Q: What is the target, and where is the site?

A: It is Csh2, a bacterial CRISPR-associated protein. The site is made mostly of loops, together with parts of helices and strands.

Q: Here is the target sequence: MSEIIKSEILFLYESKYNVPNGDPFTGEQRYDEETKKILISDVRIKRFIRTYLEDIENLPIYVSEKTGAGKTDAKGVLTWILSNKNPNNLKDVGKVLKEQIDVRLFGGISTLEEKEGKKLGYTNTHVQYTGPVQFALLNPSLNKVDLRMHQNTTHFKSKAENTQGSIGTTTVVPYAVNQIHGWVNSKSAEETGMTNEDLLFMLKALWYGTSGDGSSHSRSKIGQDSLLLLEIQYTQNNKKIYGVDKLITIVPNKNISSEAIRSTDDFTFNFAELNNAINSDKVIKVRYFTELENIEEELKVGHIESKFEKLQF

And here is the starting design, a 68-residue minibinder: MKLEELEEKLRMYMYFNYFGDEEGITYEDVKERVKPENFDKILKNMEALGDNKYLKLYKKYKEAAEKE

Computed backbone of the complex, before any changes:
Amino acid sequence: MSEIIKSEILFLYESKYNVPNGDPFTGEQRYDEETKKILISDVRIKRFIRTYLEDIENLPIYVSEKTGAGKTDAKGVLTWILSNKNPNNLKDVGKVLKEQIDVRLFGGISTLEEKEGKKLGYTNTHVQYTGPVQFALLNPSLNKVDLRMHQNTTHFKSKAENTQGSIGTTTVVPYAVNQIHGWVNSKSAEETGMTNEDLLFMLKALWYGTSGDGSSHSRSKIGQDSLLLLEIQYTQNNKKIYGVDKLITIVPNKNISSEAIRSTDDFTFNFAELNNAINSDKVIKVRYFTELENIEEELKVGHIESKFEKLQF
Amino acid sequence: MKLEELEEKLRMYMYFNYFGDEEGITYEDVKERVKPENFDKILKNMEALGDNKYLKLYKKYKEAAEKE
Repeated sequence: MSEIIKSEILFLYESKYNVPNGDPFTGEQRYDEETKKILISDVRIKRFIRTYLEDIENLPIYVSEKTGAGKTDAKGVLTWILSNKNPNNLKDVGKVLKEQIDVRLFGGISTLEEKEGKKLGYTNTHVQYTGPVQFALLNPSLNKVDLRMHQNTTHFKSKAENTQGSIGTTTVVPYAVNQIHGWVNSKSAEETGMTNEDLLFMLKALWYGTSGDGSSHSRSKIGQDSLLLLEIQYTQNNKKIYGVDKLITIVPNKNISSEAIRSTDDFTFNFAELNNAINSDKVIKVRYFTELENIEEELKVGHIESKFEKLQF
Repeated sequence: MKLEELEEKLRMYMYFNYFGDEEGITYEDVKERVKPENFDKILKNMEALGDNKYLKLYKKYKEAAEKE
């Protein structure tokens, strides 16, 4: 509770020849044509986190297909939670919601109407929690990307297709260094009951929940590897560094355009502005994680080592 | 009926895995978009996304639809 310090998060992961944030209804990768950068939504990142926390860490998750168990509307889902995920038989709906780690991290809202909740014997049925952890709505990649068209042929036919075969087209990202920008609010953490342990689980889920190892079998994660995770902790709630999302840049190697980058061998990170910001008296500590020795060595050059703490996952 | 139940499972899957956090998107919004006339386009997109859980659920739906 009082242990949560105001912080900002920068999380870098790469994607190779995949669709890191495709729209399931259009099939298109989110993309800003003016800047030539792909965009990663906060919804996509929260899903990675939730899936990891539920499937790997076995933690209680509110926004989950398992929670609904055949219910067909949001009220039915909430009623199911109150009946099946309330082992202490709490009558306060807000407290039941806060037993779910994703509610403590990201917030949540009760959909149970006050009249119906009172009839069932519940109190505090009209709650809305603002999550202490928030991510930018859209997160631009650090490099420019020329999207590639990939043609698919589906073997399934529906009556809507009138028995003709179809050829679909999907946009593919050849390579992107994705940067996710997040905020941790200490006041909201007190309200939801988020602990430092909860925050550490979320940070671990960022690192491991975005990569496609063989155990998950999600194609959207195949070709994704985490590069660097930072949590920049401030000395006071009224302190901040402006433009945290601009502190890390990439420099393509000679004769390689930003759009032609295909691996970490094609560029270097520029940490100069990040190091300047961390050395200010506004920053008390940076918690970090990386498995890449070259990135860790680059990160440590020109900064105050006493401010850095490597996370243990 | 079992077919209608499988359709609803596809909708619930889409809502909770893709839209449940998105401000301003309700289950009813997803329900309006995830219906049989859109299933082929959604399937293609989900194959491109590599969402194997959706693909397995859709296979069960397809088998049930062929029995009717």

What are we going on?

A: All structures and outcomes here are computed, and none is measured. The starting design has no reliable modelled placement on the target. Each round is compared with the current lead, the best design so far.

Q: What is the predicted verdict on Asn17→Pro + Lys41→Trp: a help, a hindrance or neither?

A: A hindrance. These swaps sit in the binder's first and third helices. Proline can disrupt a helix, but with neither design reliably placed, contacts offer no explanation. The starting design remains the lead.

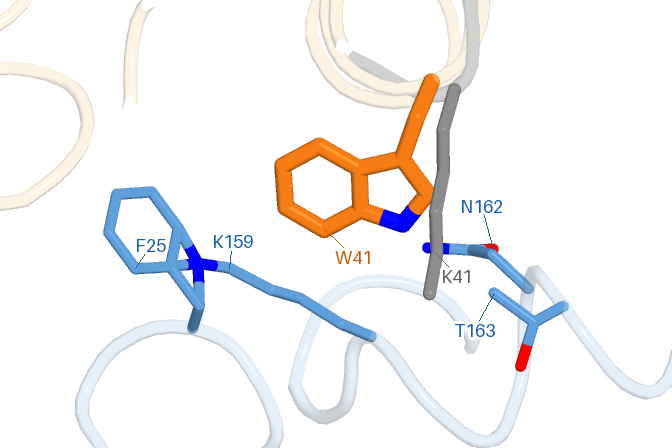
Lys41→Trp with target Phe25, Lys159, Asn162 and Thr163, the old binder overlaid on the new pose; close-ups show old side chains gray, new ones orange and target residues blue. Throughout, dashed lines are the polar contacts of just the one model drawn; only those that persist from model to model count as bonds in the text.

Q: Could Asp40→Glu give a tighter predicted hold?

A: No, a looser one. This lengthens an acidic side chain in the third helix, but the placement is still too uncertain to say why that hurts. The swap is dropped.

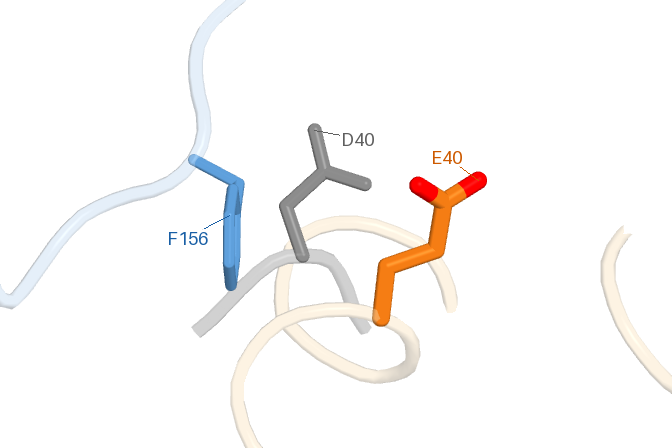
Asp40→Glu with target Phe156, the old binder overlaid on the new pose.

Q: Is Lys41→Arg predicted to strengthen or weaken binding?

A: Neither; it stays about the same. The positive charge is preserved and the binder still finds no dependable position, so Lys41 stays.

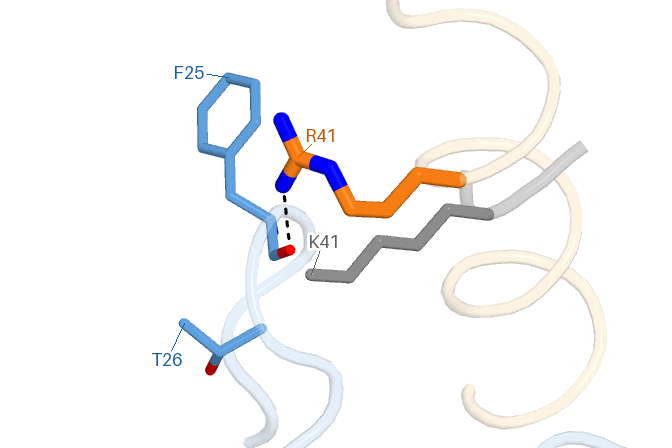
Lys41→Arg with target Phe25 and Thr26.

Q: Would Met12→Glu + Gly20→Ala improve our predicted hit?

A: Yes, a large improvement, and the binder now has a credible placement. Glu12, in the first helix, lies against the target's Lys71 and forms a salt bridge with it. Ala20, in the following loop, only grazes the target's Val63. Charge pairing may anchor the helix and alanine may stiffen the loop, but their effects cannot be separated. Both are carried forward.

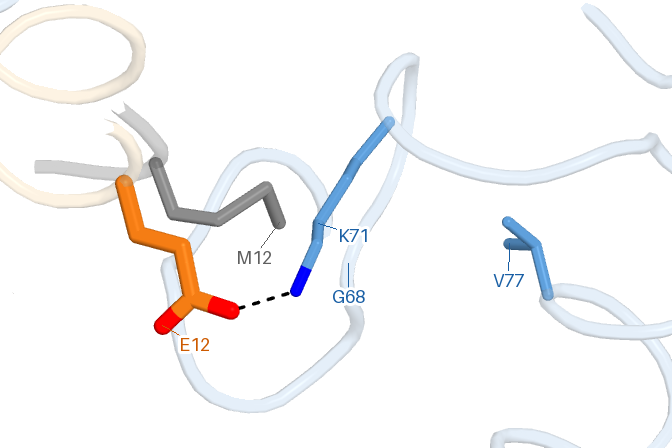
Met12→Glu with target Gly68, Lys71 and Val77.

Q: Does Ala48→Val make this a better binder in the model?

A: Yes, it does. Both side chains rest on the target's Thr170 from the third helix, and the larger, branched valine probably fills that space better. It joins the lead.

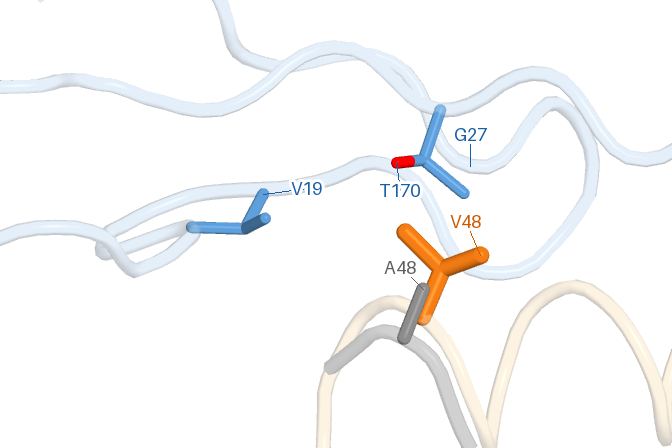
Ala48→Val with target Val19, Gly27 and Thr170.

Q: If this lead carried Asp40→Glu, would predicted binding get stronger?

A: No, it would weaken. Asp40 has no lasting contact, whereas glutamate reaches the target's Phe156, and binder Phe16 picks up target Val77. However, binder Asn45 and Met46 lose their packing on target Thr26 and Pro24, respectively, which may outweigh the gains. Asp40 stays.

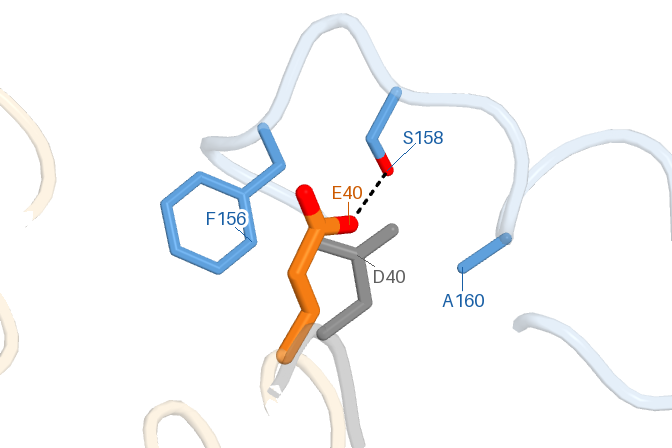
Asp40→Glu with target Phe156, Ser158 and Ala160.

Q: What is the predicted verdict on Phe16→Tyr + Lys62→Leu?

A: A help. In the first helix, Tyr16 keeps phenylalanine's backbone hydrogen bond to target Arg47 and its packing on target Val63, Ser64, Glu65, Gly68 and Ala69. It gives up the target's Lys71 but adds hydrogen bonds to the Gly68 and Ala69 backbone, which its hydroxyl makes possible. In the fourth helix, Leu62 meets target Phe156, where lysine had no stable contact. Either swap could be responsible, and both are kept.

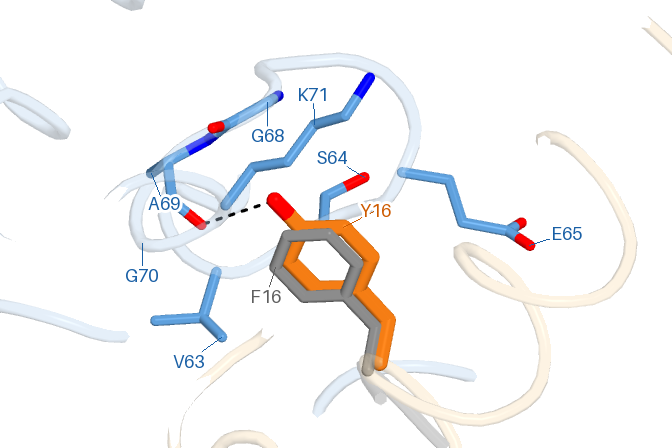
Phe16→Tyr with target Val63, Ser64, Glu65, Gly68, Ala69, Gly70 and Lys71.

Q: Could Glu22→Pro tighten the modelled hold?

A: No, it is much looser. Glu22, in the loop after the first helix, rests against target Val43, while proline only brushes target Ile109. Binder Asp21 also loses contact with target Lys46. Proline removes a negative charge near basic target residues and may bend the loop unfavorably. The lead is unchanged.

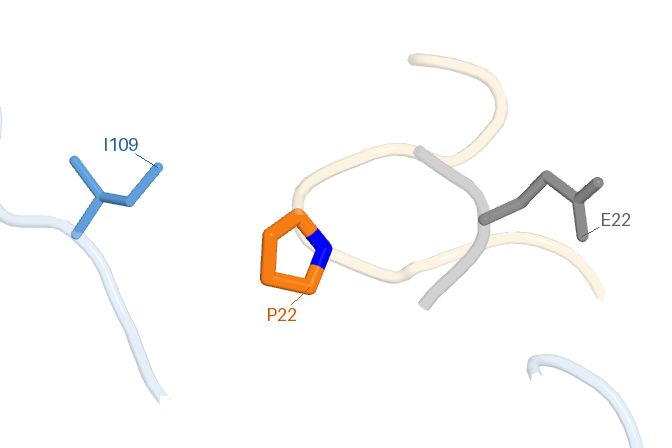
Glu22→Pro with target Ile109, the old binder overlaid on the new pose.

Q: Is Leu49→Phe predicted to strengthen or weaken binding?

A: To strengthen it. From the third helix, leucine covers target Val19, Gly22 and Pro24, and phenylalanine adds Asp23 and Thr170. Binder Val48 also reaches target His150, while binder Asn45 trades contacts with target Phe25 and Thr26 for a hydrogen bond to Thr170. The broad ring seems to fit this largely nonpolar patch better, and it enters the lead.

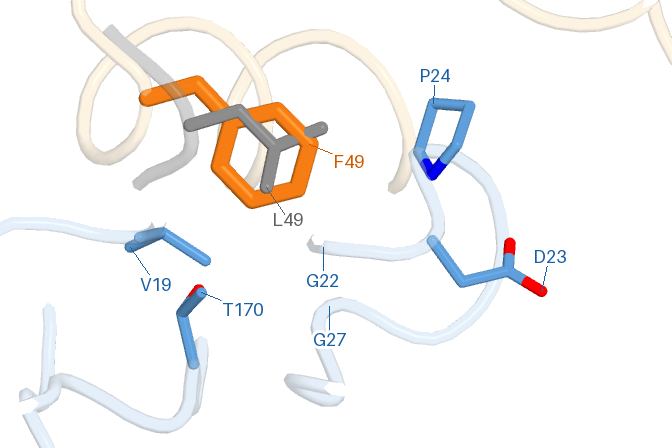
Leu49→Phe with target Val19, Gly22, Asp23, Pro24, Gly27 and Thr170.

Q: Would Tyr13→Ser + Leu43→Ala improve our predicted hit?

A: No, it's a lateral change. In the first helix, Tyr13 only skims target Glu65, whereas Ser13 hydrogen-bonds to target Arg219. In the third, Ala43 meets target Phe156, though leucine had no regular partner. Binder Asn17 gains hydrogen bonds to target Arg44, but binder Asn45 and Phe49 both lose target Thr170. Gains and losses appear to cancel, and neither swap is kept.

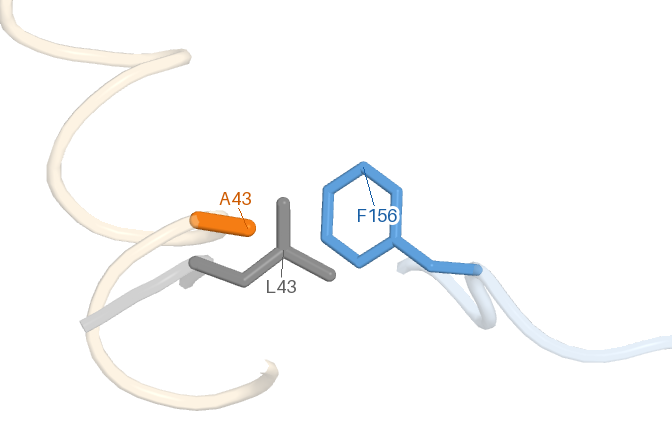
Leu43→Ala with target Phe156.

Q: Does Glu47→Tyr + Phe49→His make a better binder in the model?

A: No, a far worse one. Position 47, also in the third helix, hardly reaches target Asn152 with either side chain. His49 keeps target Val19 and Gly22 but loses Asp23, Pro24 and Thr170. Its smaller, more polar ring is the likelier cause, though the pair leaves that open. Both are dropped.

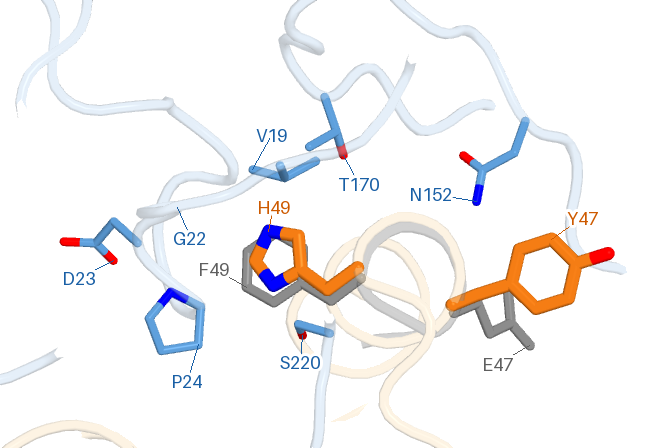
Glu47→Tyr + Phe49→His with target Val19, Gly22, Asp23, Pro24, Asn152, Thr170 and Ser220.

Q: With Phe19→Lys, would predicted binding get stronger?

A: No, it would weaken sharply. Phe19, in the first helix, sits against target Pro24 and Phe25, and lysine keeps only Phe25. Despite some new contacts elsewhere, binder Glu8 and Glu12 lose their salt bridges to target Lys71, and binder Tyr16 loses its bond to target Gly68. A charge on this nonpolar patch plausibly unsettles the whole helix. Phe19 stays.

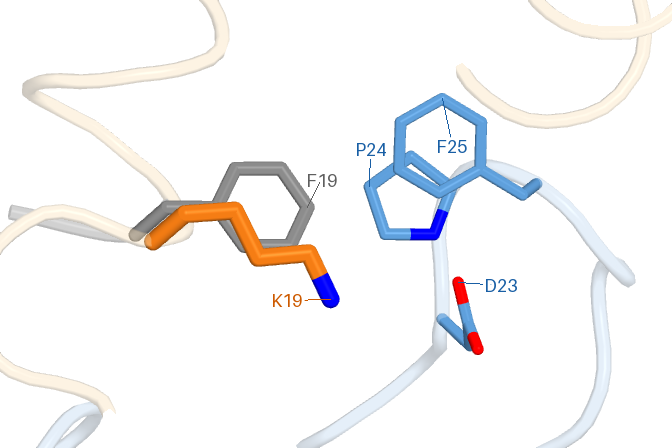
Phe19→Lys with target Asp23, Pro24 and Phe25.

Q: What is the predicted verdict on Tyr13→Ser alone?

A: A major hindrance. Here serine, like tyrosine, only skims target Glu65, so its own contacts don't explain the drop. Binder Gly50 gains a backbone bond to target Ser220, but the salt bridges to target Lys71 and the bond to target Gly68 disappear. The helix may shift, an effect that Ala43 perhaps offset in the earlier pair. Tyr13 stays.

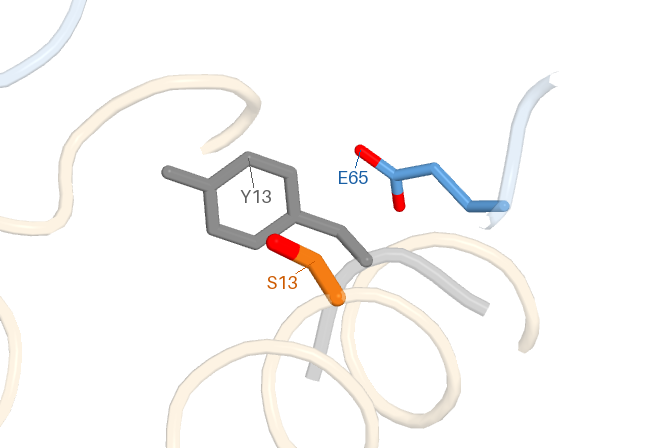
Tyr13→Ser with target Glu65.

Q: Could Tyr27→Val + Arg33→Phe give a tighter predicted hold?

A: No, a much looser one. Both lie in the second helix, and before and after, position 27 touches target Lys71 and position 33 touches target Phe25. The contacts therefore leave the loss unexplained, and neither swap is adopted.

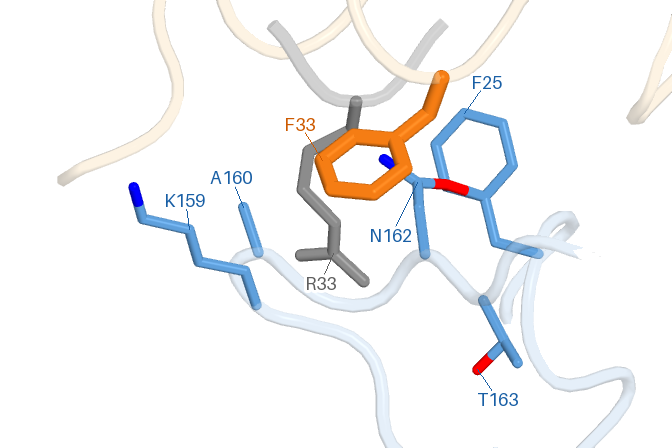
Arg33→Phe with target Phe25, Lys159, Ala160, Asn162 and Thr163.

Q: Is Glu8→Pro + Tyr16→Glu predicted to strengthen or weaken binding?

A: To weaken it greatly. Pro8 gives up the salt bridge to target Lys71 and may distort the first helix. Glu16 keeps target Arg47 and Val63 through Glu65, but loses the packing and hydrogen bonds at Gly68 and Ala69. Binder Glu12 also exchanges its Lys71 salt bridge for a bond to that residue's backbone. Either swap could do the damage, and both are dropped.

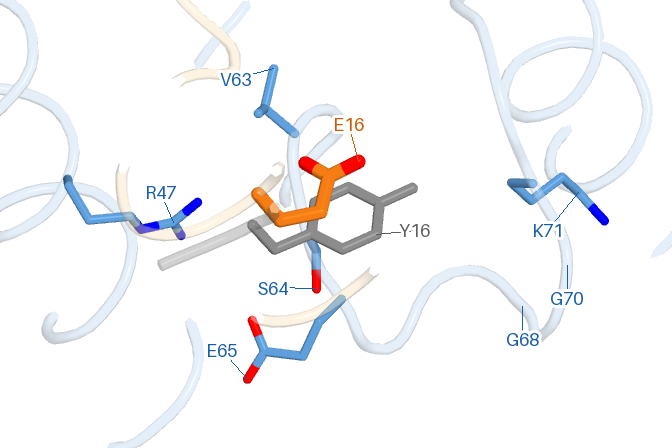
Tyr16→Glu with target Arg47, Val63, Ser64, Glu65, Gly68, Gly70 and Lys71.

Q: Which design comes out best?

A: The one carrying Met12→Glu + Phe16→Tyr + Gly20→Ala + Ala48→Val + Leu49→Phe + Lys62→Leu. It is predicted to bind far better than the start, with a confidently modelled interface.

Its sequence is: MKLEELEEKLREYMYYNYFADEEGITYEDVKERVKPENFDKILKNMEVFGDNKYLKLYKKYLEAAEKE

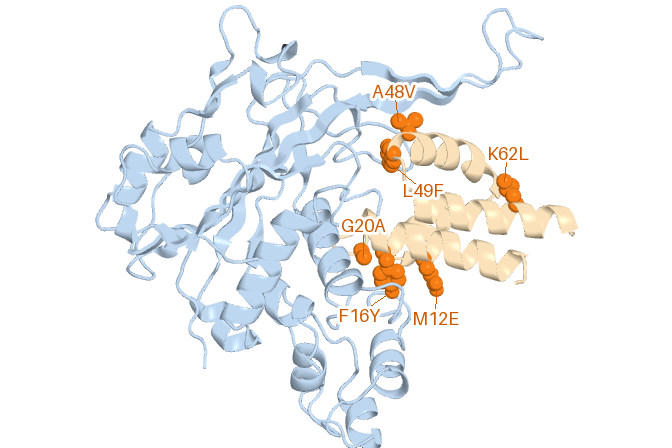
The final complex, with the target pale blue, the binder pale orange and side chains that differ from the start as orange spheres.

Q: What does this target want from a binder?

A: The predictions favor nonpolar cover for the target's loop around Pro24 and Phe25, with aromatic rings at binder positions 19 and 49, and valine at 48 against target Thr170. They also favor acids facing the target's basic residues: binder Glu8 and Glu12 pair with Lys71, Asp21 with Arg50, and Glu22 with Arg30. Binder Tyr16 supplies both packing and hydrogen bonds along the target's stretch from Val63 to Ala69. Ala20 and Leu62 arrived in paired swaps and make no clear contact in the final model, so their value is uncertain.

The predictions argue against lysine at binder position 19, proline at 22, glutamate at 40 and serine alone at 13. With less certainty, because these came in pairs, they also discourage histidine at 49, prolines in the first helix, and replacing Tyr16, Tyr27 or Arg33.